# Minibinder design review: DUF2442 domain-containing protein

The target was a DUF2442 domain-containing protein from Pseudomonadota.

Target sequence: MKIVKKHRWRKATDINREYAFFELIDGETPIFDIGFTDEGVLEVSFNPNIDGMVIAWDQLLLMLNEGKSLAEGDR

Starting binder: GKSSLDILLEALEKGKGGIVKLEKPSPDKPNIRRMVVEIDEDTIIILEFKKSENGKLKLKNVYEAPKPKKN

Co-folded model of the target and the binder:
Amino acid sequence: MKIVKKHRWRKATDINREYAFFELIDGETPIFDIGFTDEGVLEVSFNPNIDGMVIAWDQLLLMLNEGKSLAEGDR
Amino acid sequence: GKSSLDILLEALEKGKGGIVKLEKPSPDKPNIRRMVVEIDEDTIIILEFKKSENGKLKLKNVYEAPKPKKN
């Protein structure tokens, strides 16, 4: 699996969750999502189909901070 | 308590740059994934993710460890 440098965010909902969450999509591949749990805690969840994926350290930091800002702004 | 996202961000901010790899699962622990962040010449941080019922990997444990020896 190789990482594409183009990414986008998708807002999603789940019947089992009170708050919407934000998925990071790299090309067509979902990588991780960030959102508040029902207890009000920001949680990050990675998609398991990215096993062995290599991410530049600064890219991961950037994307995680973007997702945090999106989730905090949407609450 | 700190959120799982904040724990991950703090671990990454201690890192020395380069690349981050999400390790492939071992055959005897198929629901565990590890992310390794190097923080200095002797020390790494290991972030352990566990596969939940919905199939997503959630952060469950974080600890410092010595870097493995190499020949």

All structures and binding changes were computed, and none was checked by experiment.

## Design 1: D6->E + G17->W + L22->Y + K58->H

In the starting baseline, binder D6 and K58 formed salt bridges with target K68 and E43, and G17 grazed target W57. Binder L22 lay against target I50 and paired with the G52 and M53 backbone.

The variant was predicted to be a far worse binder than the baseline. It could not be placed reliably on the target, so no contacts explained the loss.

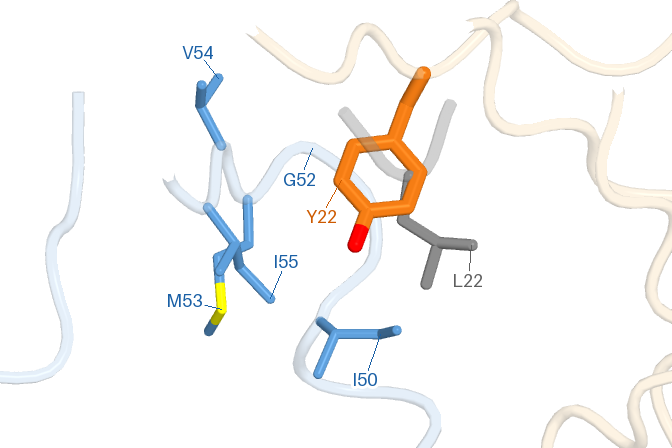
L22->Y beside target I50, G52, M53, V54 and I55, with the old side chain gray, the new one orange and target residues blue. In every panel, a dashed line is a polar contact in that particular model; the text counts only contacts that most of the models share.

## Design 2: L9->G + E13->D + K24->L + L57->F

Binder L9 touched target L64, E13 brushed target W57 and L61, and K24 met target D51 and G52. Binder L57 contacted target F46 and P48.

With these mutations, the binder was expected to bind much less strongly. G9, D13 and L24 made only faint contact, while F57 kept its backbone bond to target F46 without packing against it. Glycine may have weakened the first helix and its nonpolar face, though its effect was not isolated.

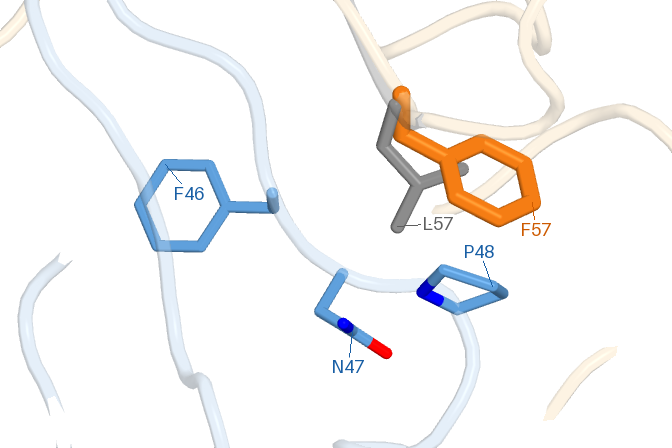
L57->F beside target F46, N47 and P48.

## Design 3: I39->K

Binder I39, in the second strand, had no persistent target contact.

Modelled binding moved upward, and this design became the baseline. K39 made no lasting contact either, so the interface did not explain the gain.

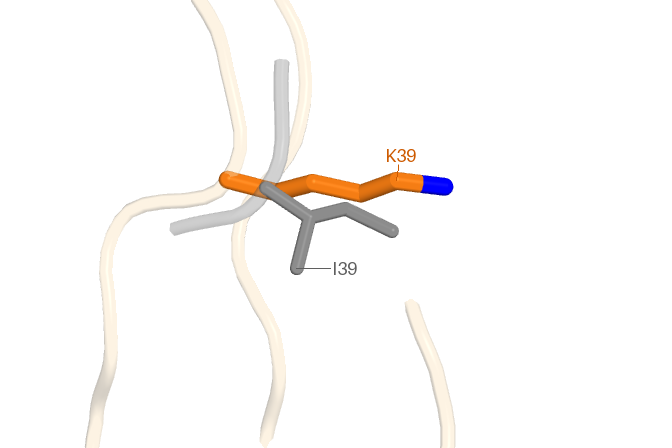
I39->K, with no target residue near enough to draw.

## Design 4: L12->N + K56->T

Binder L12, in the first helix, hydrogen-bonded through its backbone to target W57 and rested against L60 and L61. Binder K56, in the fourth strand, formed a salt bridge with target D33 and touched S45.

This was a far worse binder than the baseline in the prediction. Both new residues only skimmed the target, and binder S3, S4 and L5 lost contacts. A polar asparagine probably suited the target's leucines poorly, although the mutations were not separated.

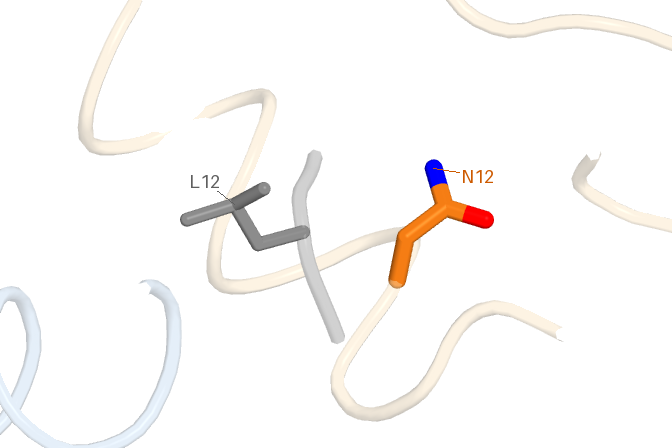
L12->N, with the old binder overlaid on the new pose and no target residue near enough to draw.

## Design 5: L22->M + D42->N

Binder L22, in the first strand, touched target I50 and M53 and paired with the G52 and M53 backbone. Binder loop residue D42 had no stable target contact.

So mutated, the binder was predicted to bind more strongly, and both mutations entered the baseline. M22 kept the backbone pairing and the contact with target I50, while N42 stayed unengaged. Flexible methionine may have fitted more comfortably, but no added contact accounted for the gain, and neither mutation was tested alone.

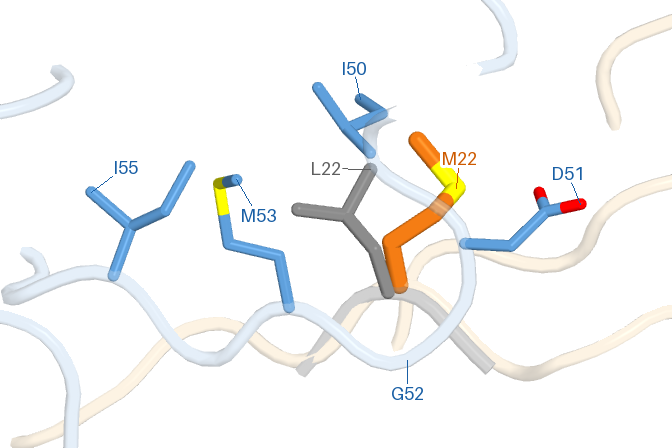
L22->M beside target I50, D51, G52, M53 and I55.

## Design 6: L12->A + K56->G

Binder L12 lay against target L60 and hydrogen-bonded to W57, while binder K56 engaged target D33 and S45.

Computed binding fell far below the baseline. A12 kept the backbone bond and touched target W57 and L61, but both it and binder V20 lost target L60. G56 gave up the salt bridge. Alanine was plausibly too short to fill the nonpolar patch, and glycine may also have loosened the fourth strand.

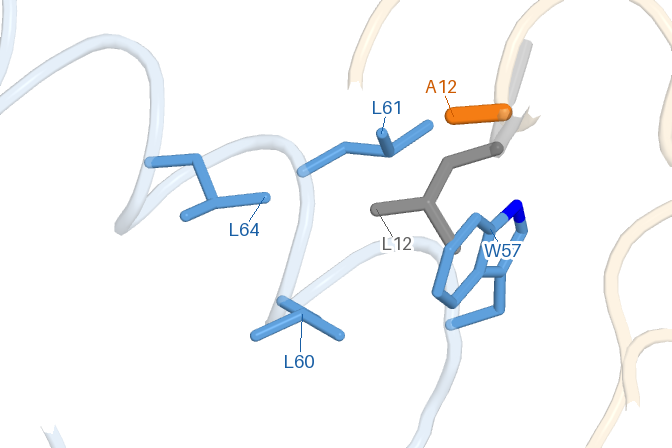
L12->A beside target W57, L60, L61 and L64.

## Design 7: L12->Q + I19->Q + V20->F + M22->R

Binder L12 and V20 both contacted target W57 and L60, while binder I19 and M22 touched target V54 and I50, respectively. V20 and M22 also paired with the target backbone.

The prediction made this a much poorer binder than the baseline, with no dependable bound arrangement. Replacing three nonpolar contacts with polar or charged groups while enlarging V20 may have disrupted the strand pairing and nearby packing.

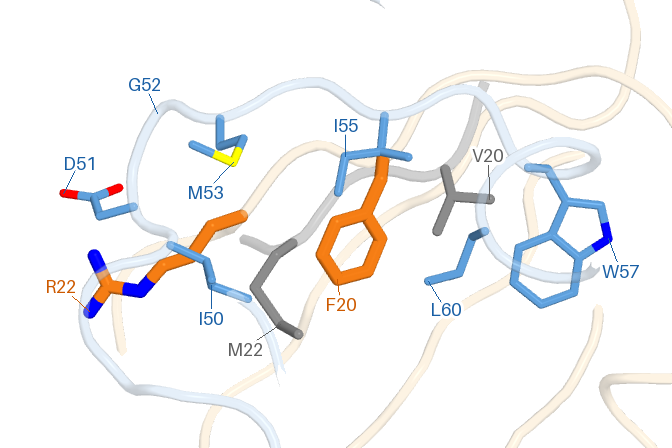
V20->F + M22->R beside target I50, D51, G52, M53, I55, W57 and L60.

## Design 8: G1->S + L5->V + I19->K + T43->I

Binder L5, early in the first helix, sat among target I34, L42, V44, L64 and K68. Binder I19 touched target V54, whereas G1 and T43 had no regular target partners.

These mutations were expected to strengthen binding, and all four joined the baseline. V5 exchanged target L64 for E43, K19 added target M1, and S1 and I43 remained unengaged. Binder S4 gained a backbone bond with target L42, and binder L12 and M22 gained packing against target W57 and F46. The smaller valine may have let the helix settle closer, but credit belonged to the set.

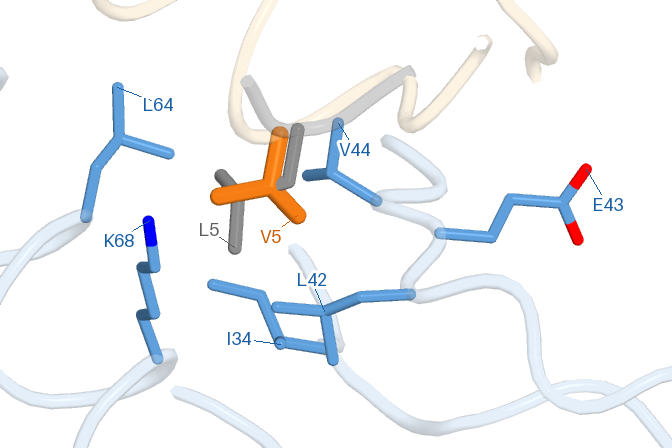
L5->V beside target I34, L42, E43, V44, L64 and K68.

## Design 9: V5->A + L8->W + L9->W + L57->V

Binder V5 occupied the patch around target I34, L42 and V44. Binder L8 and L9 shared target L64, L8 also met target F46, and L57 touched target F46 and P48.

Per the model, binding moved downward from the baseline. W9 took over much of the V5 site and hydrogen-bonded to target N65, leaving A5 and W8 with marginal contact. V57 kept only its backbone bond, and binder S3 and S4 lost their bonds to target L42. The redistributed bulk apparently shifted the helix.

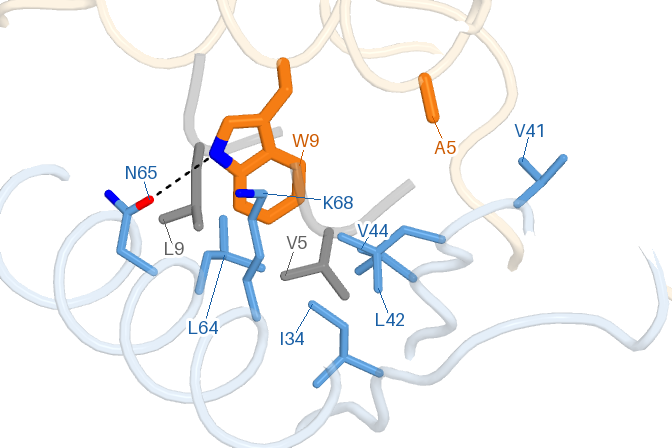
L9->W + V5->A beside target I34, L42, V44, L64, N65 and K68, with the old binder overlaid on the new pose.

## Design 10: D6->L + K56->R

Binder D6 and K56 formed salt bridges with target K68 and D33.

The variant was predicted to be about as good a binder as the baseline, which was retained. L6 leaned against target K68, and R56 bridged to target E23 and D33, but binder K58 lost target E43. These gains and losses may have cancelled, or the charge pairs may have mattered little.

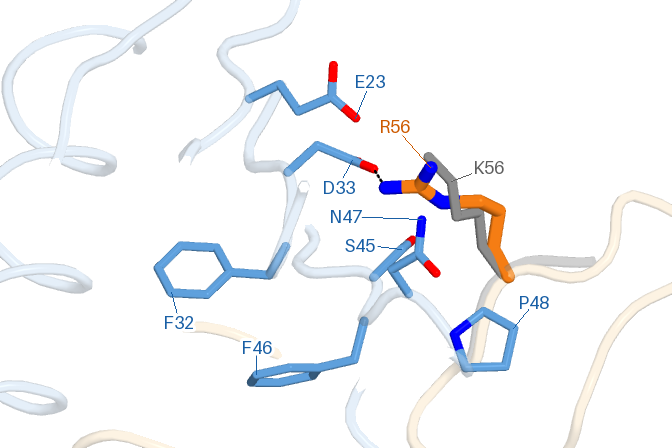
K56->R beside target E23, D33, S45 and their neighbours.

## Design 11: K56->E

Binder K56 paired with the acidic target D33 and touched S45.

With this charge reversed, the binder was expected to bind about as strongly, and the baseline stood. E56 sat near the like charge of target D33 but hydrogen-bonded to S45. The salt bridge thus seemed dispensable, pointing toward the L12 mutations as the likelier cause of the losses in designs 4 and 6.

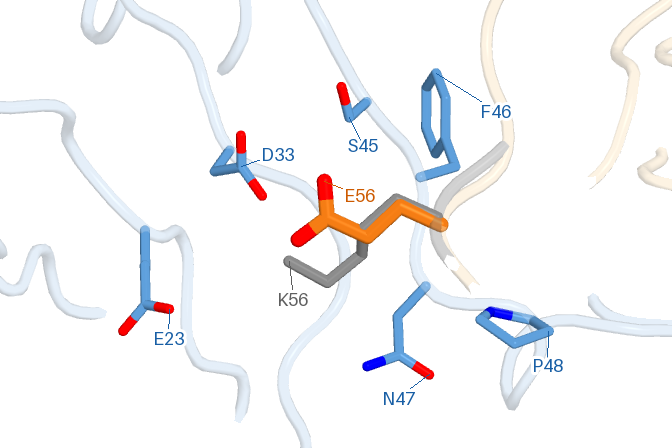
K56->E beside target E23, D33, S45 and their neighbours.

## Design 12: D6->M + G17->L + K51->Y + L57->F

Binder D6 paired with target K68, and L57 lay against target F46 and P48. Binder G17 and K51 only brushed target W57 and P48, respectively.

Modelled binding dropped steeply relative to the baseline. M6 touched target K68 without a salt bridge, L17 and Y51 found no steady partners, and F57 lost its packing against target F46. These modest changes did not explain so large a drop, though the loop may have needed glycine's flexibility at position 17.

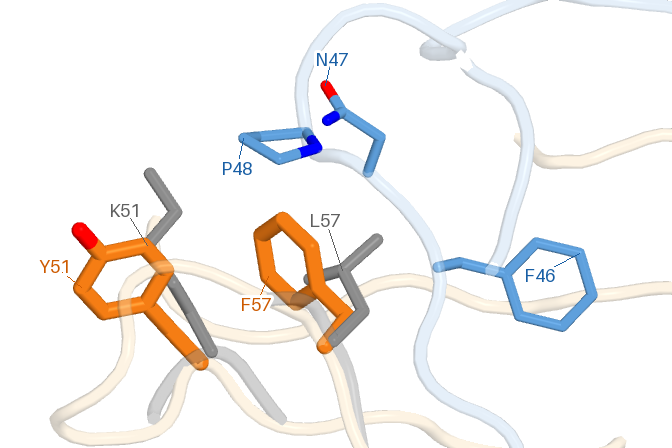
L57->F + K51->Y beside target F46, N47 and P48.

## Design 13: L57->Y

Binder L57, in the fourth strand, paired with the backbone of target F46 and nestled against F46 and P48.

The tyrosine variant was computed to be roughly as good a binder as the baseline and was not adopted. Y57 lost the packing against target F46 but kept the backbone bond and the P48 contact, which apparently sufficed.

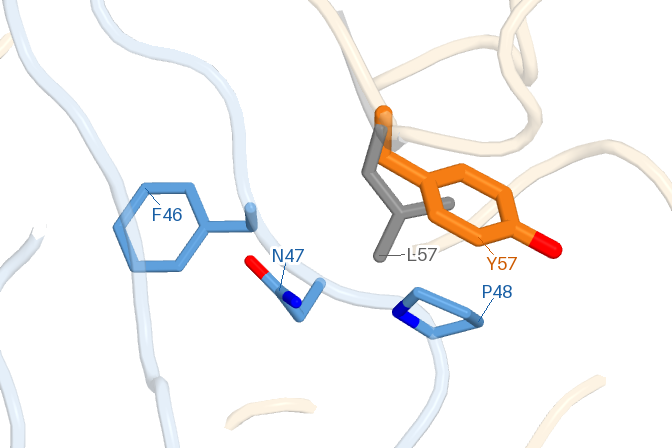
L57->Y beside target F46, N47 and P48.

## Design 14: L57->F

This mutation replaced the same binder leucine, which contacted target F46 and P48.

With phenylalanine, the binder was predicted to bind about as strongly, and the baseline kept leucine. F57 made the same contacts as tyrosine, suggesting that the hydroxyl was unimportant and that this mutation alone did not account for designs 2 and 12.

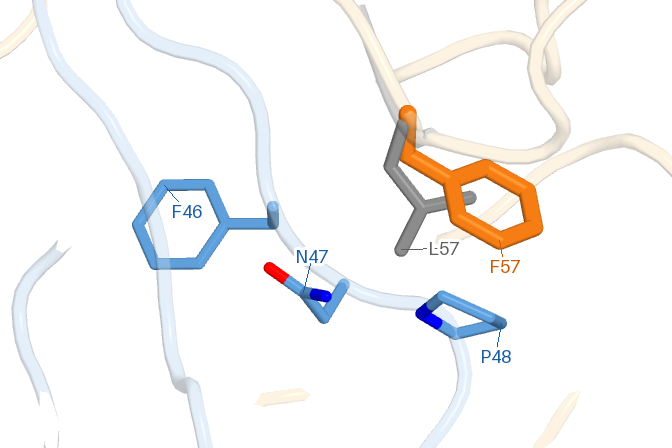
L57->F beside target F46, N47 and P48.

## Design 15: S3->H + S4->Y + K21->Y + K24->Q

Binder S3 and S4 hydrogen-bonded to the backbone of target L42, and S4 also to that of target V44. Binder K21 touched target V54, and K24 met target D51 and G52.

Per the model, binding moved far below the baseline. H3 and Y4 kept the bonds to target L42, and Y21 and Q24 kept their predecessors' partners, but Y4 lost the bond to target V44. A small hydroxyl side chain probably suited that strand edge better, although this mutation was not isolated.

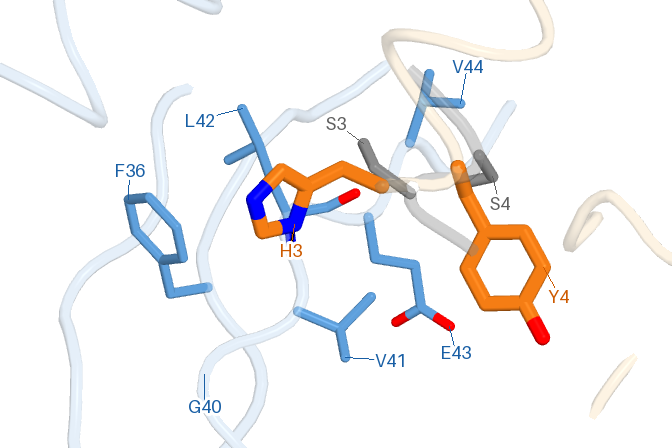
S4->Y + S3->H beside target F36, G40, V41, L42, E43 and V44.

## Design 16: M22->F

Binder M22 rested against target F46 and I50 and paired with the G52 and M53 backbone.

The variant was a predicted near match for the baseline and was not carried forward. F22 preserved those contacts, with small shifts elsewhere. The site evidently had room for a ring, so aromatic bulk here was unlikely to explain design 1 by itself.

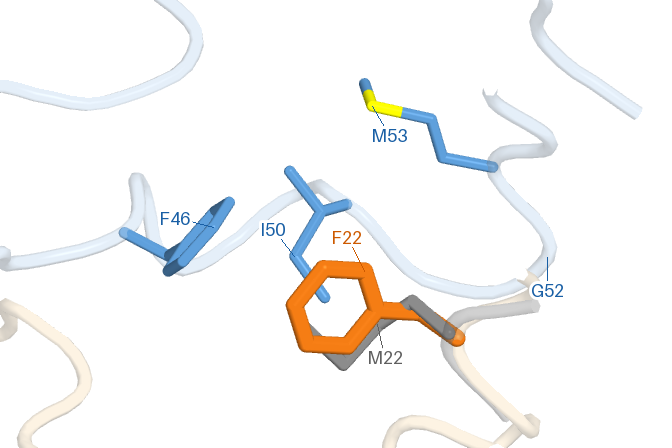
M22->F beside target F46, I50, G52 and M53.

## Design 17: L57->M

Binder L57 contacted target F46 and P48 and bonded to the F46 backbone.

With methionine, binding was expected to be about as strong, leaving the baseline unchanged. M57 reproduced all of leucine's contacts, consistent with a site that accepted varied large, mostly nonpolar side chains.

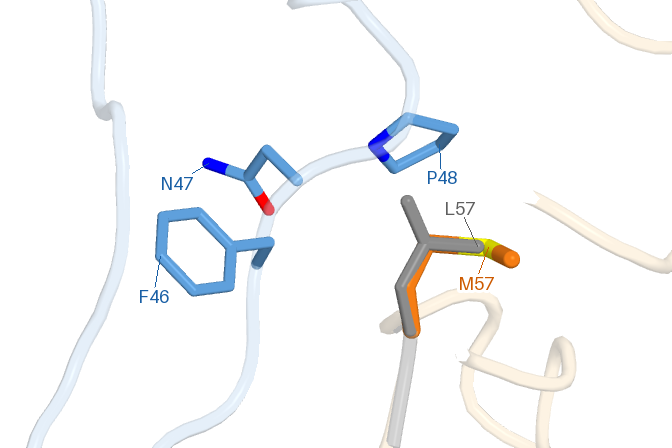
L57->M beside target F46, N47 and P48.

## Design 18: S3->L + V5->Y + G17->W + K21->Y

Binder S3 hydrogen-bonded to target L42, and V5 filled the adjoining nonpolar patch. Binder G17 grazed target W57, and K21 touched target V54.

Computed binding moved sharply downward from the baseline. Y5 hydrogen-bonded to target L42 and N65, Y21 added target G52, and W17 remained peripheral. However, binder positions 3 and 4 lost their bonds to target L42, D6 lost its salt bridge, and L9 lost target L64. Bulk near the helix start may have unseated it, and losing G17 may have contributed.

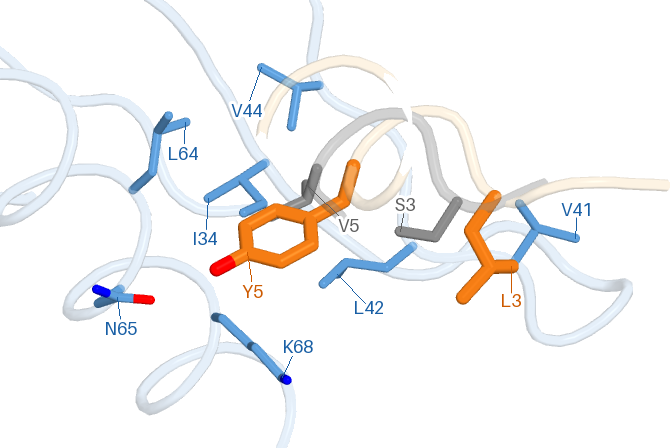
V5->Y + S3->L beside target I34, V41, L42, V44, L64, N65 and K68.

## Final design

Design 8 was the best overall and was predicted to bind far better than the start. It carried G1->S + L5->V + I19->K + L22->M + I39->K + D42->N + T43->I.

Final binder: SKSSVDILLEALEKGKGGKVKMEKPSPDKPNIRRMVVEKDENIIIILEFKKSENGKLKLKNVYEAPKPKKN

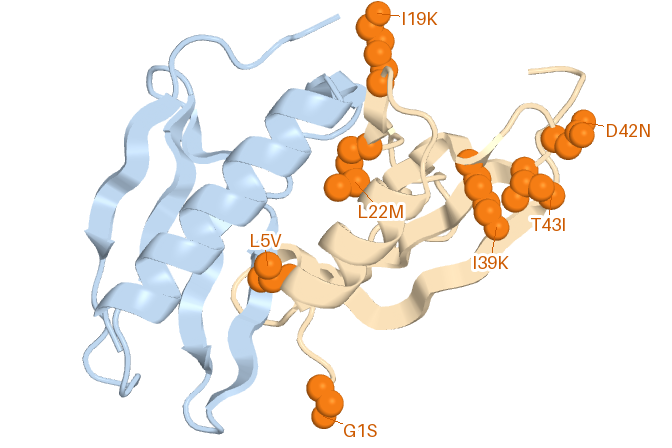
The final complex, with the target pale blue, the binder pale orange and side chains that differ from the start as orange spheres.

## What this target wants from a binder

The predictions favored backbone pairing supported by nonpolar packing. Binder G18, V20 and M22 paired along target G52 to W57, binder L57 with target F46, and binder S3 and S4 bonded to the target backbone around L42 and V44. Binder V5, L8, L9 and L12 presented aliphatic side chains to the surface formed by target I34, L42, F46, W57, L60 and L64.

Favored binder residues were serine at 3 and 4, valine at 5, leucine at 8, 9 and 12, and methionine or phenylalanine at 22. Position 57 accepted leucine, methionine, phenylalanine or tyrosine, and position 56 tolerated either charge. Lysine at 39 helped without steady target contact.

The predictions argued against small or polar residues at binder position 12, glycine at 9, large aromatics along the helix's binding face, and replacing G17. Each warning rested on combined mutations and remained an inference.